Designing a nanobody against an SgcJ/EcaC family oxidoreductase

The most distinctive residue of this site is the methionine that opens the target chain, offering both a flexible, greasy side chain and an exposed stretch of backbone. The target is an SgcJ/EcaC family oxidoreductase from Actinomycetes, possibly a single domain of it, and the binder is a 119-residue nanobody. Every structure and binding outcome here is a computed prediction, with no measured affinity behind it.

Target sequence: MVGLFERQAATWNAGDAAGYAACFTLDAEYVTWVGTRYRGRADIERSHAALFRRFLRGTTMRWEIISVRTLAGGTAVVLTRGDVAKPRPRRLTRVQTYVVVDSPEGLQVASFHNTRRRPLIESLSFRAAPQTRPAG

Starting nanobody: QVQLAETGGGLVQPGGARTLSCAASESISSLQGVGWYRQAPGKPRELVAEIFRSGMIFYGDSLKGRFTISRDNAANTVNLQMNNLAPEDTALYYCNALKKKRRTFKPYWGQGTQVTVSS

Structure prediction before any mutation:
């Protein structure tokens, strides 16, 4: 599990779009924090090659595992906090869901969904509706 | 802080077998996952096998038929049985554990044990 995230970060930090996309299954679903959807490894590679030349140039990735929930069929749902920044993230402002599968190529991401945390809105919402606080 | 100690490495002839053992400084039943990784010179570290607290096991790609991971709660070890070893299996083998710390899971690594398969 940890090795998949290490490889993902290493390929990102190197600006290696092909290596980054190889962390994903051929038909992976990929949703950015703004809601952009990429379908499949080829689309992930093409889009990130362009981003690494421009907006993501020189950024590094950090990640932390929040939870790992194992499912049948060699599948796990992994929640992370993460971020990318130049030279490196000082805070992890994203919460992410990974569906990880045990594939013939090793562990790969079948689905990725990125969300930006909004702590001020969250705090106001909990104050207004305390019943919406997570149990644990 | 989880401390991990790998044992069982050494020189092995091709076709041979070996069991690696990972001892933890705390109960392995309290760890979210314990896995074996390996790193050959000049290559990235790769998953060999990982066993989760649920009992679910994940194997690295081409290793499923030759390598078996198991958990021994009485001995407090996670063991990797390696069969039919080949020169390509020569690597430094690392134990990794995931432990919950506050709100996240943190990875902890052992120092590694060398397995060398002579040609």
């Amino acid at each position: 599990m940890v090795g998949l995230f290490e490889r993902q970060a290493a390929t990102w930090n190197a600006g290696d779009a092909a290596g980054y996309a190889a962390c994903f299954t051929l038909d992976a679903e990929y949703v950015t924090w703004v809601g952009t959807r990429y379908r499949g490894r080829a689309d992930i590679e093409r889009s990130h090659a362009a981003l690494f030349r421009r907006f993501l140039r020189g950024t590094t990735m950090r990640w932390e595992i929040i939870s790992v929930r194992t499912l049948a069929g060699g599948t796990a749902v992994v929640l992370t906090r993460g971020d990318v920044a130049k030279p490196r993230p000082r805070r992890l402002t994203r919460v992410q869901t990974y569906v990880v599968v045990d594939s013939p190529e090793g562990l790969q991401v079948a689905s990725f969904h990125n969300t930006r945390r909004r702590p001020l809105i969250e705090s106001l919402s909990f104050r207004a509706a305390p019943q919406t606080r997570p149990a644990g | 802080q989880v401390q991990l100690a790998e044992t069982g490495g050494g020189l092995v002839q091709p076709g041979g077998a070996r069991t690696l053992s990972c001892a933890a400084s705390e109960s392995i039943s309290s760890l979210q996952g314990v896995g074996w990784y390996r790193q050959a010179p000049g290559k990235p570290r790769e998953l060999v096998a990982e066993i989760f607290r649920s009992g679910m096991i994940f194997y690295g790609d081409s290793l499923k038929g030759r390598f078996t991971i198991s958990r021994d709660n009485a001995a407090n070890t996670v063991n990797l049985q390696m069969n039919n070893l080949a020169p390509e299996d020569t690597a430094l083998y690392y134990c990794n554990a995931l432990k919950k710390k506050r709100r996240t899971f943190k990875p902890y690594w052992g120092q590694g044990t060398q397995v060398t398969v002579s040609s």

Numbering runs sequentially along each chain and follows no antibody scheme. In the starting model, the binder's framework Y37 hydrogen-bonds to the backbone of target M1, V2 and G3, while framework R45 forms a salt bridge with target E6. CDR2 covers target M1, T70 and their neighbours, and CDR1 and CDR3 meet the target strand running from E64 to V68.

Each candidate is made from, and compared with, the best design so far, called the template. All changes are in the binder.

Here F105Y and P107L, both in CDR3, are examined. Predicted binding is greatly diminished. In the template, F105 pairs its backbone with target I65 and rests against I65, I66 and S67, while the binder's P107 touches target V2. The candidate has no reliable pose. An added hydroxyl may suit the patch poorly, or the loop may need proline's rigidity, but the two effects cannot be separated.

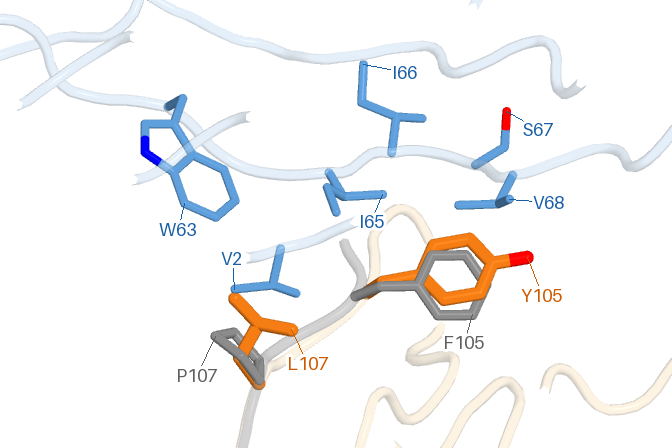
F105Y and P107L near target V2 and I65 to V68, with old side chains gray, new ones orange and target residues blue. The close-ups each come from a single predicted structure, whose polar contacts are dashed; the discussion ignores those that don't recur across predictions.

On the matter of F52R and S54T in CDR2, predicted binding suffers badly. The ring of F52 lies against target M1, V68 and T70, and S54 hydrogen-bonds to that same T70. After the changes, the nanobody cannot be placed with confidence. A charged arginine on a largely nonpolar surface is the likelier cause, though this pair does not prove it.

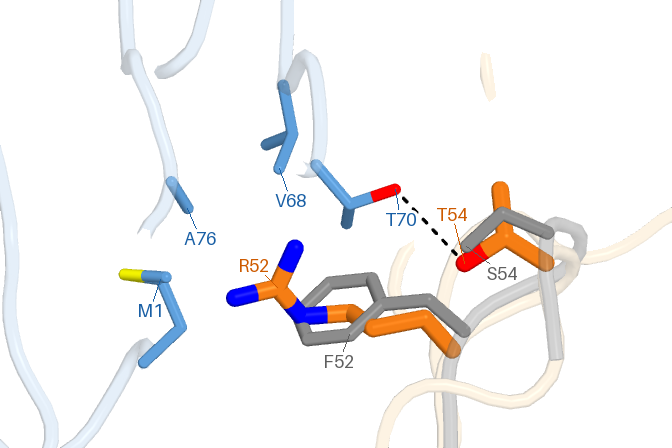
F52R and S54T beside target M1, V68, T70 and A76.

After S54T in CDR2 and R103S in CDR3, predicted binding is about the same. Threonine keeps a hydroxyl and with it the hydrogen bond to target T70. R103 only grazes target I66, whereas the new serine hydrogen-bonds to target R81. Neither change is kept, but the tolerance of threonine here points further toward F52R as the trouble in the previous candidate.

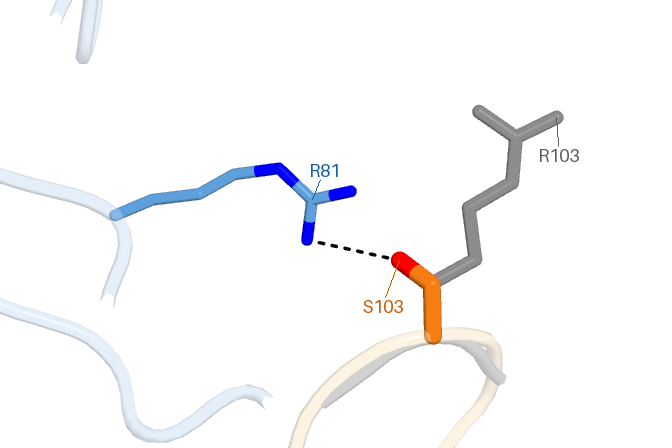
R103S with target R81.

Here L98V, in CDR3, is examined alone. It sharply diminishes modelled binding. Leucine lies against target V2 and I65, between the chain's start and the strand, and with valine no dependable pose emerges. Valine is shorter and branches nearer the backbone, so it may fail to fill that space or to support the loop.

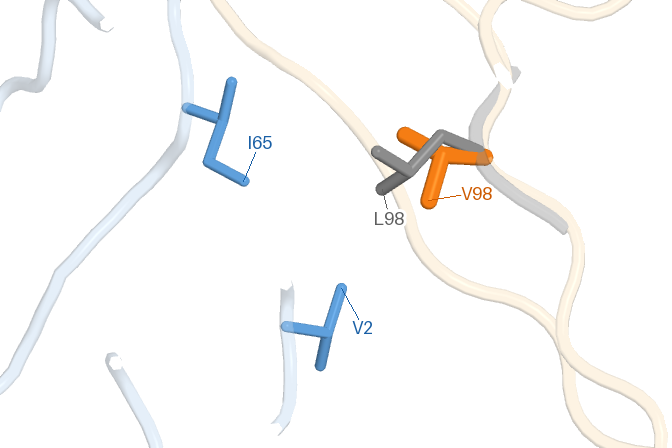
L98V, laid onto the template's pose, with target V2 and I65.

As for F58V in CDR2 with K106R in CDR3, predicted binding is essentially unaffected. F58 spreads over target G74, T75, A76 and L107, while valine touches target D102 and L107. The salt bridge from K106 to target E64 disappears, and arginine finds no lasting partner. The binder's M56 also reaches target G74, and F52 leaves target V68. Neither the ring at 58 nor the salt bridge seems indispensable, and the template stays.

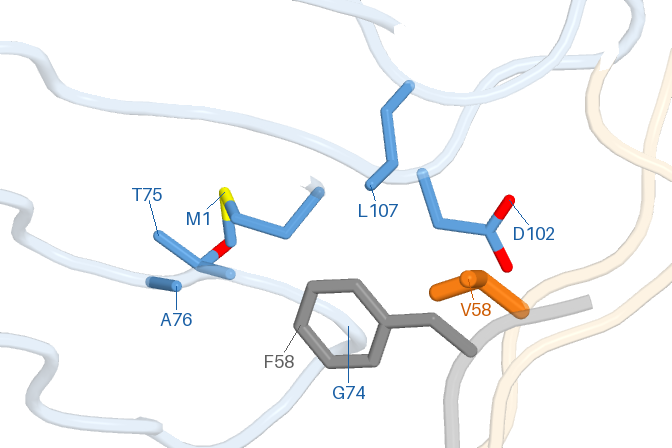
F58V among target M1, G74, T75, A76, D102 and L107.

Binding after Q32F in CDR1 is predicted to be weaker. Glutamine both touches target V68 and hydrogen-bonds to its backbone, and phenylalanine can only do the former. The binder's R103 and T104 gain hydrogen bonds to target R81 and I65, respectively, but F52 loses target V68, L98 loses target I65, and the K106 salt bridge breaks. The ring appears to unsettle the surrounding fit.

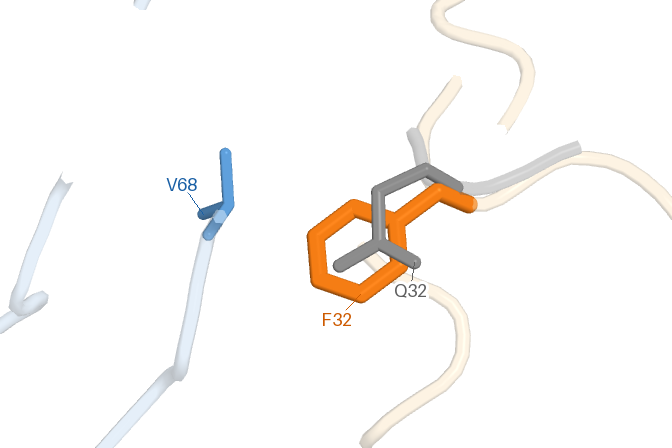
Q32F against target V68.

Here N96R and K106Y, both in CDR3, are examined. Binding is predicted to fall steeply. N96 just brushes target V2, and K106 pairs with target E64, but the candidate yields no trustworthy pose. Since the salt bridge has already been lost once without net cost, a long, charged arginine near the nonpolar V2 is a reasonable suspect. The tyrosine may contribute too.

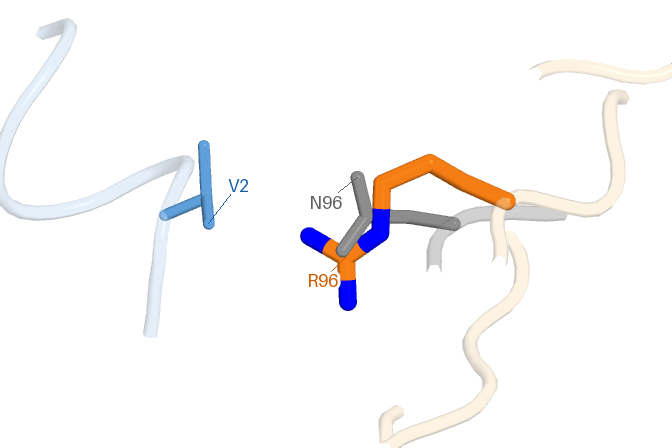
N96R near target V2.

With E50L and S54T in CDR2, predicted binding suffers heavily. E50 rests on target M1 and hydrogen-bonds to its backbone, which a leucine side chain cannot do, and S54 bonds to target T70. The model settles on no convincing arrangement. Because S54T was tolerated earlier, losing the polar group at 50 is the more probable explanation.

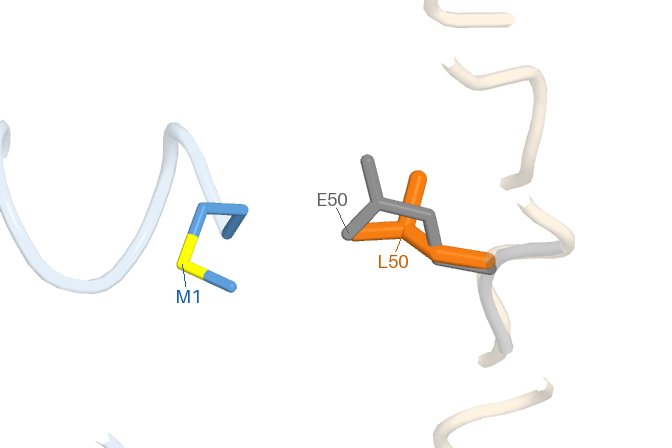
E50L, laid onto the template's pose, with target M1.

After F52H in CDR2 and L98I in CDR3, predicted binding is much reduced. The original residues cover target M1, V68 and T70 from position 52, and target V2 and I65 from position 98. The candidate has no well-defined pose. Histidine is smaller and more polar than phenylalanine, and isoleucine branches near the backbone as valine does, so either could spoil the fit.

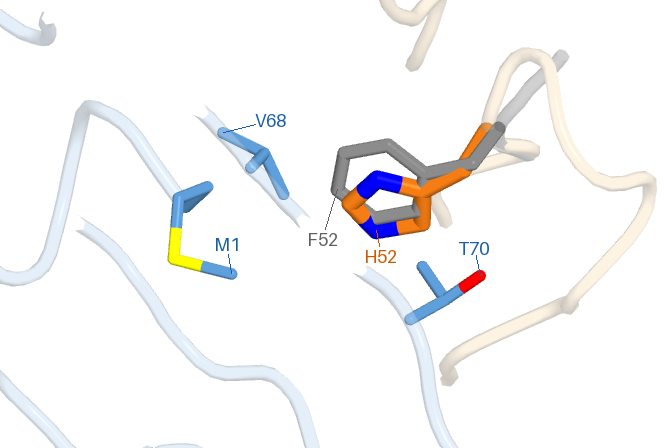
F52H, laid onto the template's pose, with target M1, V68 and T70.

Here F58N in CDR2 and F105W in CDR3 are examined. They greatly diminish computed binding. Asparagine retains target L107 but gives up G74, T75 and A76. Tryptophan keeps the backbone pairing with target I65 and trades contact with I66 for V68. Meanwhile the binder's Q32 loses its hydrogen bond and L98 leaves target I65. A polar residue at 58 may be unwelcome, or the larger ring may crowd the strand.

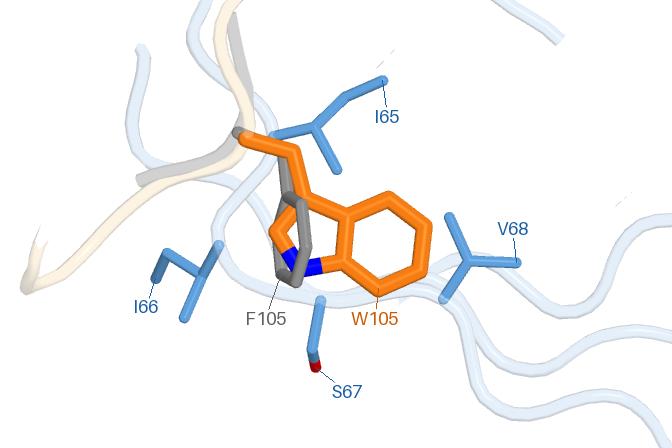
F105W along target I65, I66, S67 and V68.

On the matter of F52L alone, in CDR2, predicted binding suffers. Leucine only skims target M1, V68 and T70, where phenylalanine sat firmly. The binder's S54 and M56 pick up contacts with target T70 and G74, respectively, but the Q32 hydrogen bond, the K106 salt bridge and the contact of F58 with target T75 are lost. Being nonpolar is apparently not enough at 52, where the broad ring seems to matter.

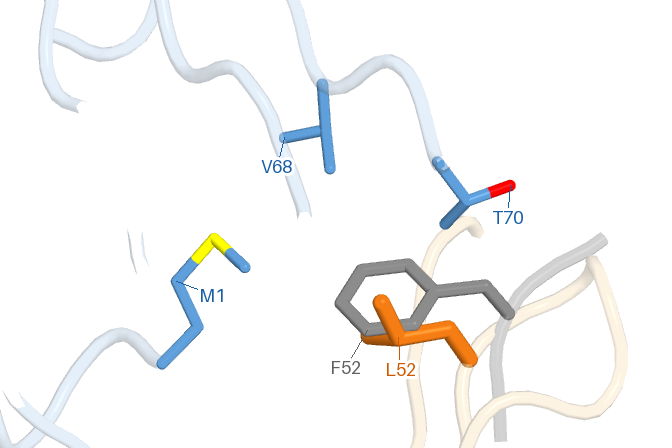
F52L facing target M1, V68 and T70.

Binding after M56S in CDR2 and T104I in CDR3 is predicted to improve. Methionine merely leans on target T70, while serine keeps the contact and adds a hydrogen bond, a natural match between hydroxyl-bearing residues. Isoleucine lies against target E64 as threonine did, and the K106 salt bridge is lost. The new hydrogen bond is an appealing explanation, but neither change is tested alone. Both enter the template.

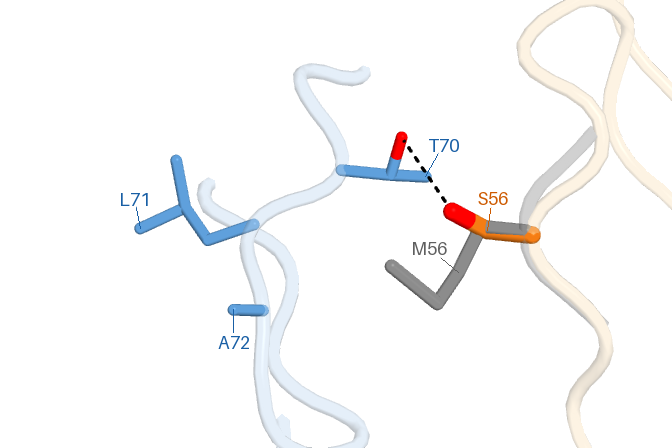
M56S beside target T70, L71 and A72.

Here E50D in CDR2 and N96W in CDR3 are examined. Predicted binding is severely diminished. E50 bonds to the backbone of target M1 and N96 lightly touches target V2, whereas the candidate cannot be positioned reliably. Aspartate keeps the charge but may fall short of the backbone, and tryptophan may be too bulky for this corner.

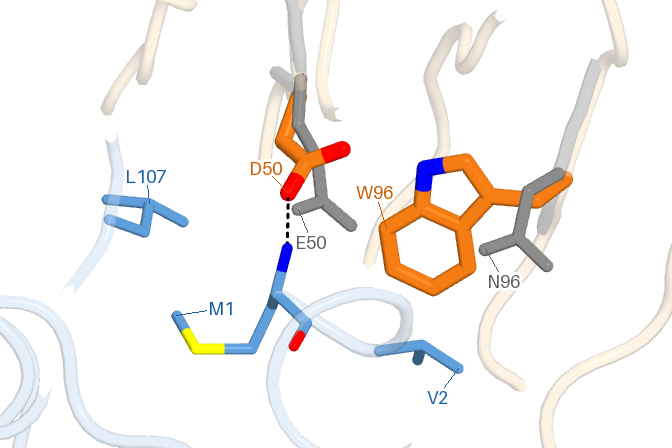
E50D and N96W near target M1, V2 and L107.

In the case of Q32Y in CDR1, predicted binding suffers. Tyrosine keeps the hydrogen bond to the backbone of target V68 and also presses against that residue, so the contacts do not explain the decline. Both aromatic replacements at 32 fare worse than glutamine, which suggests that a slender side chain fits better.

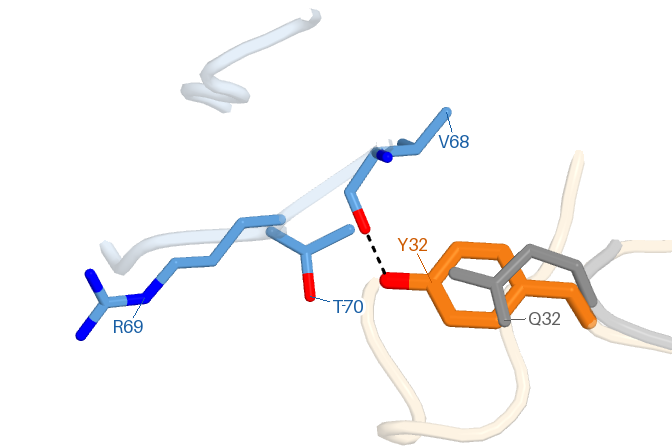
Q32Y beside target V68, R69 and T70.

After F105L in CDR3, predicted binding is stronger. Leucine preserves the backbone pairing with target I65 and the packing on I65 and S67, and exchanges I66 for V68. The binder's F58 gains target M1, although Q32 loses its hydrogen bond, E50 stops packing on M1, and P107 leaves target V2. Tryptophan made the same exchange in a candidate that fared poorly, so reaching V68 is probably not the whole reason. A more compact side chain may simply sit better on the strand. F105L joins the template.

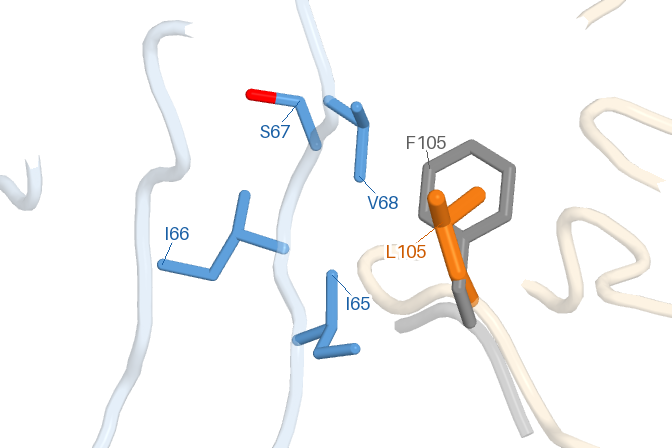
F105L along target I65, I66, S67 and V68.

Here I104L in CDR3 is examined. It leaves predicted binding about where it was. Leucine keeps the contact with target E64 and extends to target I66 and R81, yet the wider footprint brings no clear benefit. This position seems to accept either shape, and isoleucine stays.

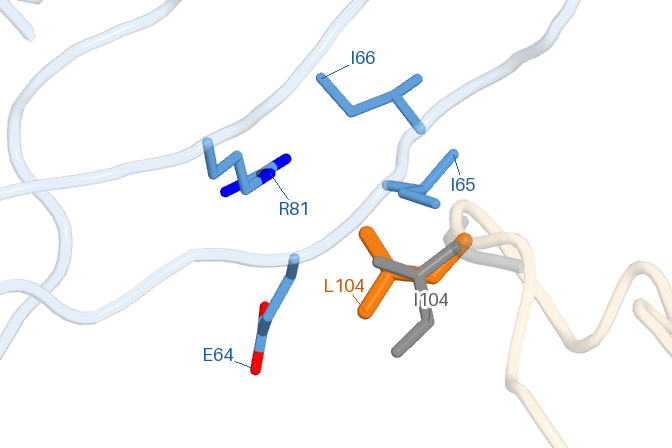
I104L among target E64, I65, I66 and R81.

With F58S in CDR2 and L98F in CDR3, predicted binding suffers greatly. In this template F58 spans target M1, T70, G74, T75, A76, D102 and L107, while L98 only brushes target V2. No credible pose remains. Serine gives up a broad nonpolar surface, and phenylalanine may overfill the space at 98, so both are plausible causes.

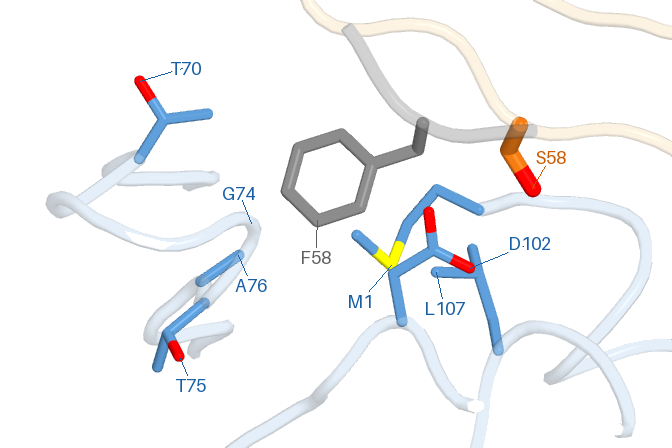
F58S amid target M1, T70, G74, T75, A76, D102 and L107.

The best design overall carries M56S, T104I and F105L. Its predicted binding is far better than that of the starting nanobody, and its interface is modelled with confidence.

Final sequence: QVQLAETGGGLVQPGGARTLSCAASESISSLQGVGWYRQAPGKPRELVAEIFRSGSIFYGDSLKGRFTISRDNAANTVNLQMNNLAPEDTALYYCNALKKKRRILKPYWGQGTQVTVSS

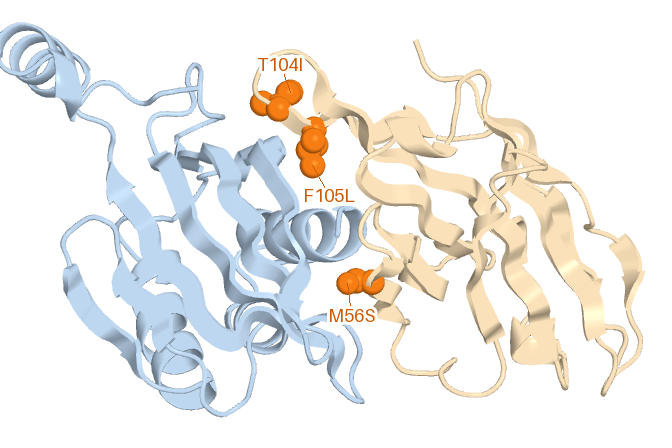
The final complex, with the target pale blue, the binder pale orange and the side chains that differ from the start as orange spheres.

At the start of the target chain, the predictions favor polar partners: the binder's Y37 and E50 for the exposed backbone, and R45 for target E6. Of these only E50 is varied, always alongside another change, and both shortening it and making it nonpolar accompany large losses. Around target M1, V68 and T70, they favor phenylalanine at binder position 52, with small hydroxyl side chains at 54 and 56 to bond to T70. Position 58 appears to want a nonpolar residue facing target L107 and its surroundings.

Along the target strand, the predictions favor a backbone pairing with I65 from a leucine at binder position 105, next to isoleucine or leucine at 104. Leucine is best retained at 98, even though its direct contact becomes slight, while the salt bridge from 106 seems dispensable. Judged by single changes, the things to avoid are aromatic rings at 32, valine at 98 and leucine at 52. On the weaker evidence of paired changes, the predictions also disfavor bulky residues at 96, polar ones at 52 or 58, and larger rings at 105.